Side-chain replacements in a nanobody modelled against ribosomal protein bL21

Target, bacterial large ribosomal subunit protein bL21: MYAVINFKGHQYKVKEGDKFVVNRLETEEGKNLTVKEVLMTFDEAETDIKVGHPFVEGGKVELKVLSHRLGDKIRVFKMKAKKRYMRNKGHRQNETVVEVVKIG

Starting binder, a nanobody (VHH) of 118 residues: QVQLVQSGGGLVQAGGSLRLSCAASVRNFSDYILGWYRQAPGKQRELVADIGRRGNTNYADSGKGRFTISRDNAKNTVYLQMNRLKPEDTAVYYCHAVRRGLTGTSAWGQGTQVTVSS

Structure prediction before any mutation:
Amino acid sequence: MYAVINFKGHQYKVKEGDKFVVNRLETEEGKNLTVKEVLMTFDEAETDIKVGHPFVEGGKVELKVLSHRLGDKIRVFKMKAKKRYMRNKGHRQNETVVEVVKIG
Amino acid sequence: QVQLVQSGGGLVQAGGSLRLSCAASVRNFSDYILGWYRQAPGKQRELVADIGRRGNTNYADSGKGRFTISRDNAKNTVYLQMNRLKPEDTAVYYCHAVRRGLTGTSAWGQGTQVTVSS
Repeated sequence: MYAVINFKGHQYKVKEGDKFVVNRLETEEGKNLTVKEVLMTFDEAETDIKVGHPFVEGGKVELKVLSHRLGDKIRVFKMKAKKRYMRNKGHRQNETVVEVVKIG
Repeated sequence: QVQLVQSGGGLVQAGGSLRLSCAASVRNFSDYILGWYRQAPGKQRELVADIGRRGNTNYADSGKGRFTISRDNAKNTVYLQMNRLKPEDTAVYYCHAVRRGLTGTSAWGQGTQVTVSS
């Protein structure tokens, strides 16, 4: 079974066991969270498709936090006001790795 | 589909070293965040170390200073060098691959037992 979810401003097509990286969540490592903004669900054969209006009634996806991490170091340019001045600095984004443990 | 095949591991005396390897069958290995997790009996799987696309690393406190993660993009392989092993490092070790912003392309390895005897 697949779901398309709306999570933290992005849409993800997921199935149980899938893992993906998002911006840092407050949920602790090893704990779960529930996503209720389920846009659609469908089976692997795509014969039983449910589309939300905007969300599938009773739809949910349970995510487990596997870890929190710092992302790769990148350069972040800062513009100074009124002078269009650029300032180069290093940054590592706080990220969370999640796993889809249950759909429905 | 991503497949991860692990090698290394086994039985070692306390104070010893092991090197774990994990080879990935993927086209775009350099795009993946690679990591090692471990699971001791009765415990949850926990992160040991991970390494980003640009080689930046993260280490859990339990192995910091003793463990080193590395990647060889030419060989599609991620490694965990474990030094000064302790009995509490005994666990099944799993390699892990994930891409930022994508789903359906992530994987766990099959697991390898590491046993550290005193």

The site lay mostly on the target's strands, around Tyr12 to Asn23, Lys64 to Ile74 and Glu95 to Glu99, and took in loop residues Asp72, Lys73 and Arg92. Numbering runs sequentially along each chain and follows no antibody scheme. All structures and effects on binding described here were computed, and none was measured. Each round tested one replacement in the incumbent, the best design up to that point.

Round 1 took binder Ile33 to Val, and what this did to predicted binding was weaken it sharply. Ile33, in CDR1, had rested against target Arg69, whereas the variant could not be placed on the target with confidence. Valine is one carbon shorter, so the lost reach may have mattered, though no reliable structure could confirm it. The starting design stayed.

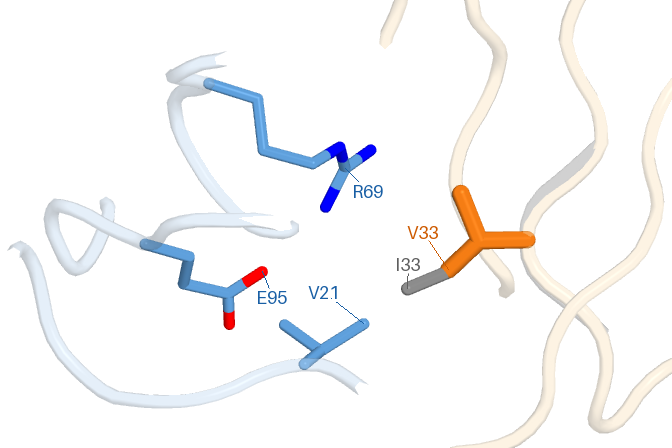
Ile33 to Val, laid onto the earlier pose near target Val21, Arg69 and Glu95, with the old side chain gray, the new one orange and target residues blue. These views use one predicted model apiece and draw its polar contacts as dashes; a bond that most other predictions lack is treated as absent in the text.

Round 2 logged binder Arg100 to Met, with predicted affinity much worsened. This CDR3 arginine had lain against target Val21 and Glu95, hydrogen-bonded to Asn23 and formed a salt bridge with Glu95. The variant had no dependable pose. Methionine is long but cannot donate a side-chain hydrogen bond, which probably suited this polar patch poorly. Arg100 was kept.

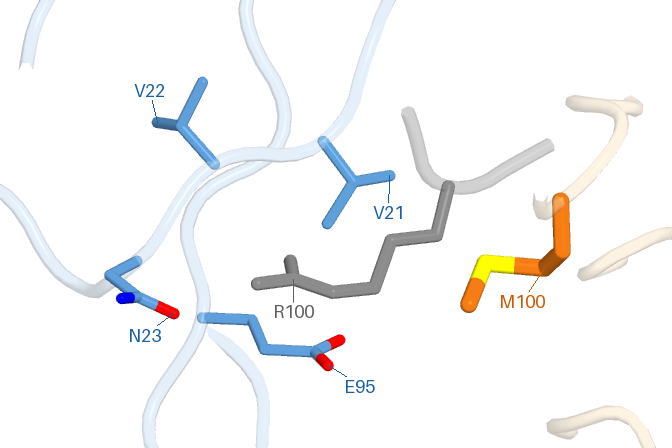
Arg100 to Met, laid onto the earlier pose beside target Val21, Val22, Asn23 and Glu95.

In round 3, binder His96 to Leu pushed predicted binding upward. Both CDR3 residues touched target Lys19, but leucine may have been the better partner for the hydrocarbon stretch of that lysine. Elsewhere, binder Ile33 reached target Val21, binder Val98 reached target Val97, and binder Arg99 made a main-chain hydrogen bond with Val21, while binder Thr103 left target Tyr12. The Leu96 design became the incumbent.

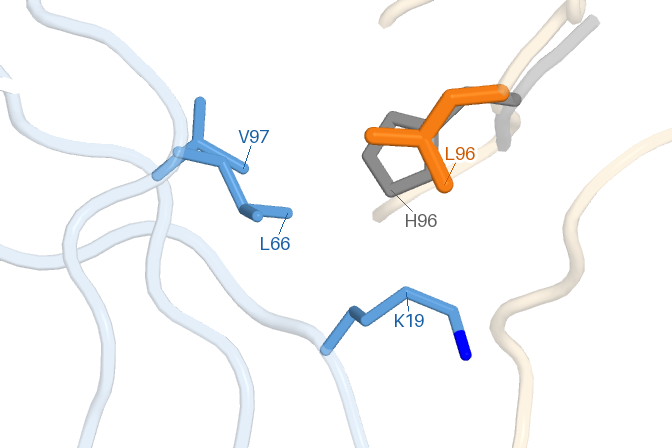
His96 to Leu, with target Lys19, Leu66 and Val97.

Round 4 took binder Ser106 to Thr, which weakened modelled binding. The CDR3 serine had nestled against target Lys19 and hydrogen-bonded to its backbone. Threonine showed a backbone hydrogen bond to Lys19 but lost the close packing. Binder Asn58 and Thr103 also lost their packing with target Leu70 and Asp18, respectively. The added methyl group may have crowded the spot, and Ser106 stayed.

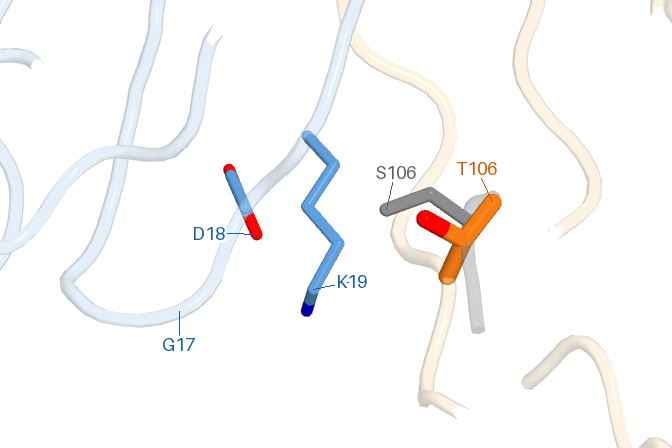
Ser106 to Thr, with target Gly17, Asp18 and Lys19.

Round 5 logged binder Arg100 to Tyr, and predicted affinity was roughly maintained. Tyrosine gave up the bond to target Asn23 and the salt bridge, but lay against Val21 and Glu95 and hydrogen-bonded to Arg69 and Glu95. Binder Thr103 gained target Val14, while binder Ile33 and Val98 lost hydrophobic contacts. Set beside methionine, this suggested that a long side chain with a hydrogen-bond donor mattered more than charge. The incumbent kept Arg100.

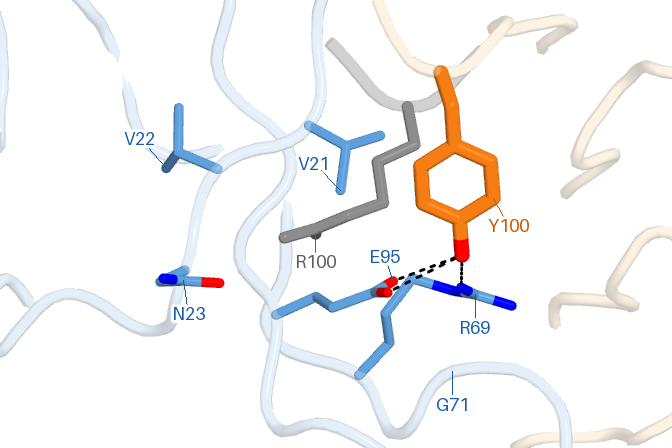
Arg100 to Tyr, with target Val21, Val22, Asn23, Arg69, Gly71 and Glu95.

In round 6, binder Ser106 to Ile pushed predicted binding far downward. No trustworthy complex emerged to compare with the serine's contacts at target Lys19. Isoleucine branches close to the backbone, as threonine does, but is larger and lacks a hydroxyl. Together the two variants suggested a need for a small polar residue, and Ser106 remained.

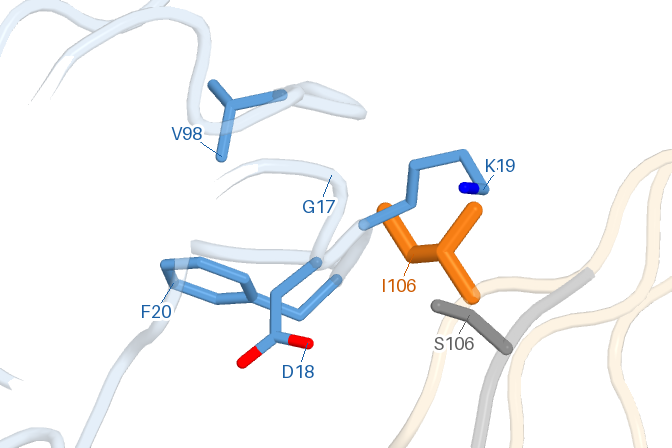
Ser106 to Ile, laid onto the earlier pose near target Gly17, Asp18, Lys19, Phe20 and Val98.

Round 7 took binder Gly52 to Leu, and the computed effect was a large weakening of binding. This CDR2 glycine had only grazed target Arg69 and Asp72, and the leucine variant's placement was uncertain. A bulky side chain may have found no room between loop and target, or may have disturbed the loop's shape. Gly52 was retained.

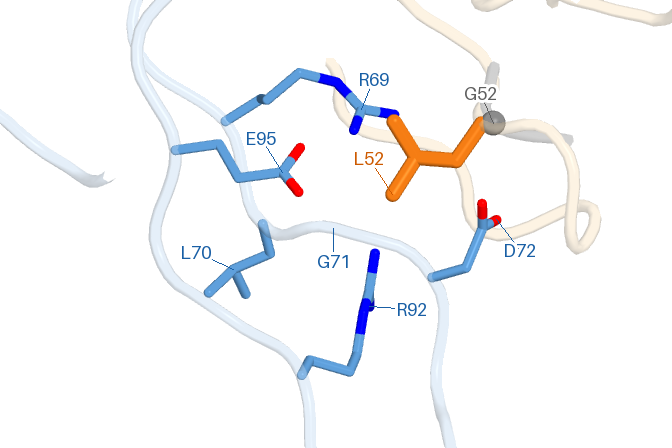
Gly52 to Leu, laid onto the earlier pose near target Arg69 to Asp72, Arg92 and Glu95.

Round 8 logged binder Gly101 to Val, and predicted affinity worsened. The CDR3 glycine had shared a main-chain hydrogen bond with target Val21, whereas valine held no lasting contact. Binder Leu102 moved against target Tyr12 and Phe20, but binder Thr103 lost its hold on target Lys13, Asp18 and Phe20. The loop probably relied on a backbone shape that glycine adopts more easily than valine. The incumbent stood.

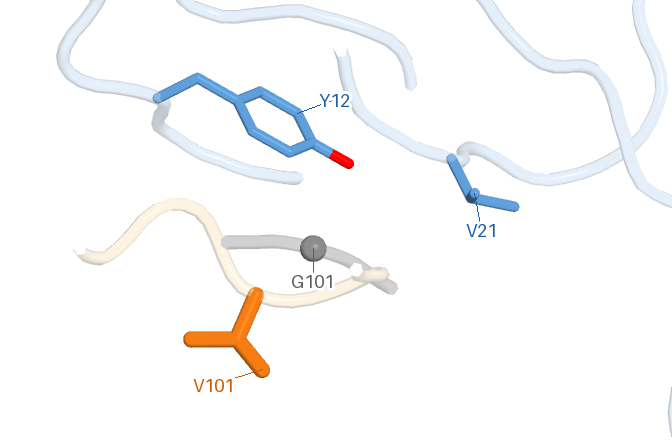
Gly101 to Val, with target Tyr12 and Val21.

In round 9, binder Gly55 to Asn pushed modelled binding downward. The CDR2 glycine had just brushed target Asp72, and asparagine made no consistent contact. Binder Arg53 gained a salt bridge with Asp72, and binder Asn56 gained hydrogen bonds to the backbone of target Leu70 and Gly71. These gains did not explain the decline, which may have reflected a less favorable loop shape. Gly55 stayed.

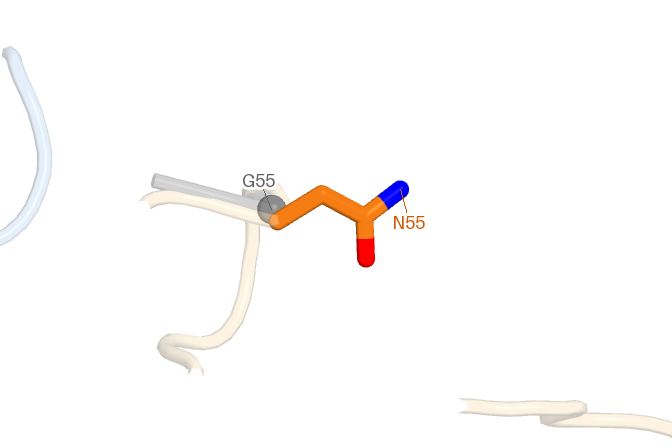
Gly55 to Asn, with no target residue near enough to draw.

Round 10 took binder Thr103 to Tyr, and what this did to expected binding was weaken it. The CDR3 threonine had touched target Asp18 and Phe20 and hydrogen-bonded to the backbone of Lys13, while tyrosine found no stable partner. Binder Leu102 reached target Tyr12, but binder Gly101 lost its bond to target Val21 and binder Asn58 its packing with target Leu70. The ring was perhaps too large to sit there, and it was not carried forward.

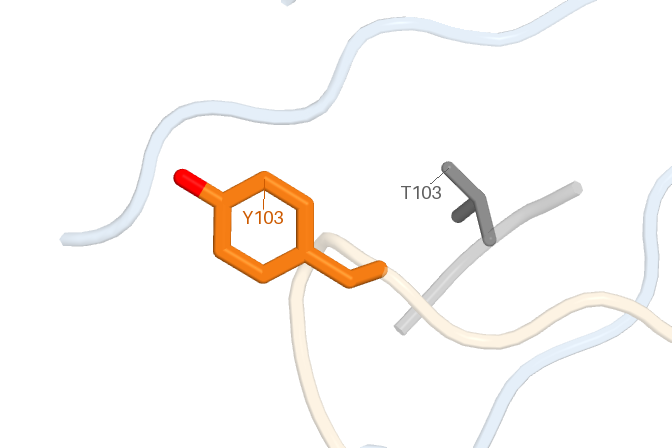
Thr103 to Tyr, with the old binder laid onto the new pose and no target residue near enough to draw.

Round 11 logged binder Ile33 to Gln, and predicted affinity worsened greatly. Glutamine still touched target Arg69 and added a hydrogen bond to it, but lost isoleucine's contact with Val21. Binder Asn56 gained bonds along target Arg69 to Gly71, while binder Arg54, Asn58 and Thr103 each lost an interaction. Together with valine, this suggested that the position needed both length and hydrophobic character. Ile33 was kept.

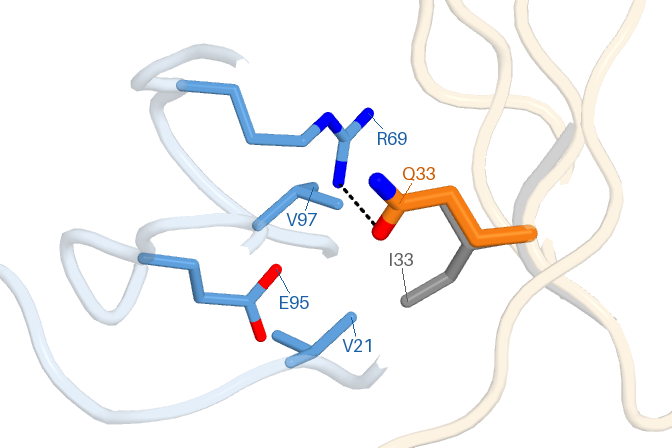
Ile33 to Gln, with target Val21, Arg69, Glu95 and Val97.

In round 12, binder Leu102 to Ile pushed predicted binding upward. Both CDR3 residues only skimmed target Lys19 and Phe20, so their own contacts did not explain the gain. Binder Thr103 regained target Tyr12, while binder Asn58 lost its packing with target Leu70. Branching nearer the backbone may have helped position the loop. The Ile102 design, still carrying Leu96, became the incumbent.

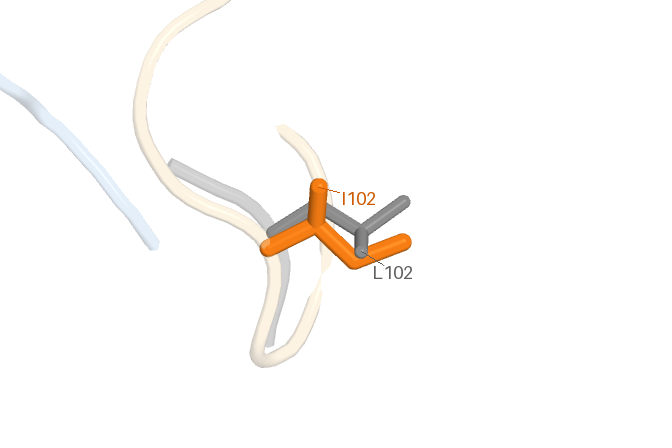
Leu102 to Ile, with no target residue near enough to draw.

Round 13 took binder Arg54 to Asn, which left computed binding about as it was. Both CDR2 residues lay against target Asp72 and bonded to it through their backbone, although binder Asn56 lost its own backbone bond to Asp72. A main-chain interaction can survive a change of side chain, and the positive charge seemed to add little. The incumbent kept Arg54.

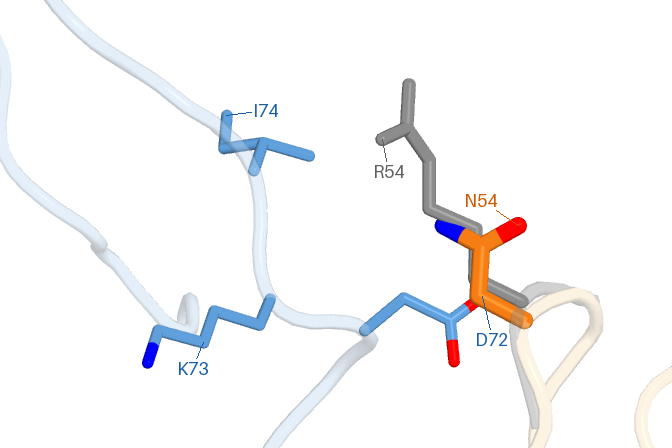
Arg54 to Asn, with target Asp72, Lys73 and Ile74.

Round 14 logged binder Leu96 to Tyr, with predicted affinity much worsened. Tyrosine did not sustain leucine's contact with target Lys19. Binder Arg100 gained packing with target Val21, but binder Ile33, Asn56 and Val98 lost interactions with target Val21, Asp72 and Val97, respectively. Since leucine had also beaten histidine, the spot appeared to suit a medium aliphatic side chain better than a ring. Leu96 stayed.

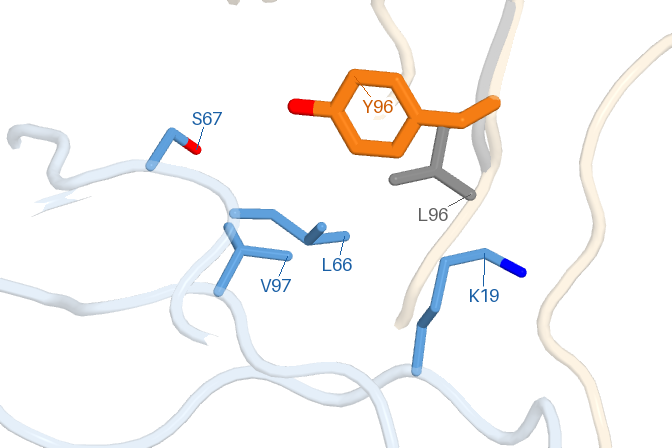
Leu96 to Tyr, with target Lys19, Leu66, Ser67 and Val97.

In round 15, binder Asn56 to Gln moved predicted binding essentially nowhere. The CDR2 asparagine had touched target Asp72 and bonded to it through the backbone. Glutamine lost that bond but lay against both Asp72 and Lys73, and binder Asn58 recovered its packing with target Leu70. The gains and the loss may have cancelled, and Asn56 remained.

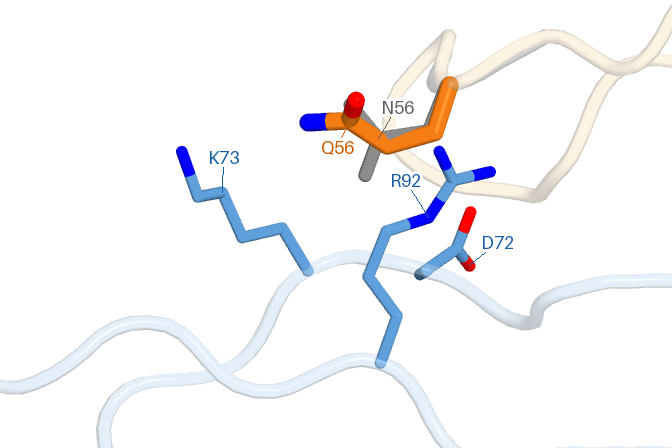
Asn56 to Gln, with target Asp72, Lys73 and Arg92.

Round 16 took binder Thr103 to Pro, and what this did to predicted binding was strengthen it. Proline gave up the hydrogen bond to the backbone of target Lys13, kept Tyr12, Asp18 and Phe20, and added Val14. Binder Trp108 also gained a hydrogen bond to target Glu99. The compact ring probably fitted this largely nonpolar patch where tyrosine had not, and may have stiffened the loop. Pro103 was carried forward.

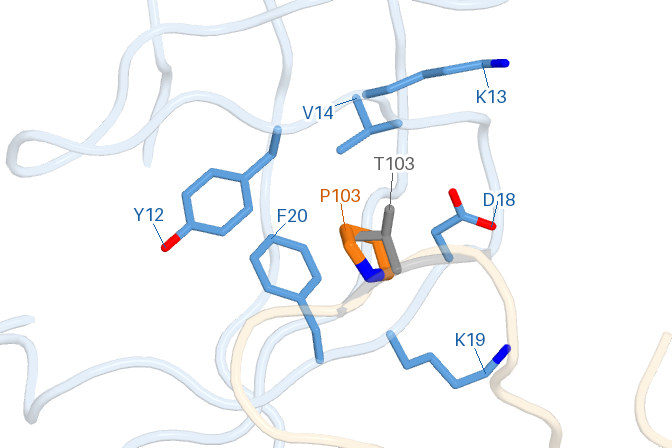
Thr103 to Pro, with target Tyr12, Lys13, Val14, Asp18, Lys19 and Phe20.

The best design overall combined His96 to Leu, Leu102 to Ile and Thr103 to Pro, all in CDR3. Its interface was modelled with confidence, and its predicted binding was far better than that of the start.

Final binder: QVQLVQSGGGLVQAGGSLRLSCAASVRNFSDYILGWYRQAPGKQRELVADIGRRGNTNYADSGKGRFTISRDNAKNTVYLQMNRLKPEDTAVYYCLAVRRGIPGTSAWGQGTQVTVSS

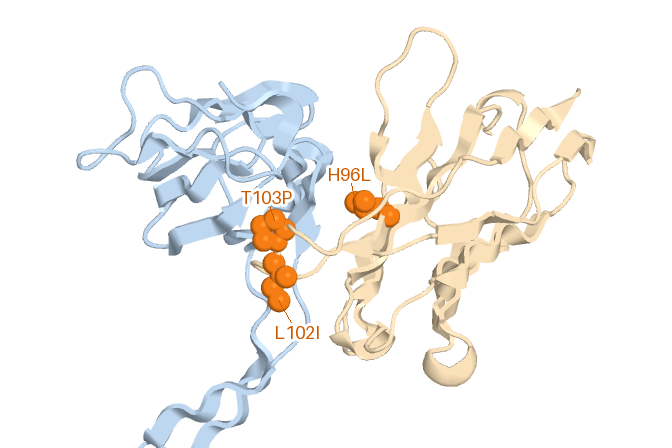
The whole final complex, with the target pale blue, the binder pale orange and the side chains that differ from the start as orange spheres.

Against this target, the predictions favored well-fitted nonpolar side chains on the strands: binder Ile33 against target Val21 and Arg69, binder Leu96 against target Lys19, and binder Pro103 against target Tyr12, Val14, Asp18 and Phe20, with Ile102 helping beside it. They favored a small polar residue at binder position 106 and a long hydrogen-bond donor, arginine or tyrosine, at position 100 facing target Glu95. Binder positions 54 and 56, beside target Asp72, each tolerated the polar alternative tried.

Other modelled contacts were never tested by replacement. These included binder Val98 on target Lys19 to Val21 and Val97, the salt bridge from binder Asp50 to target Arg69, and framework contacts from binder Tyr37, Gln44, Leu47 and Trp108 around target Lys64, Leu66, Ser67 and Glu99.

The predictions argued against a shorter or polar side chain at binder position 33, tyrosine at 96 or 103, methionine at 100 and branching at 106. They also favored leaving the binder's glycines at 52, 55 and 101 alone, since each lost ground with the side chain tried there.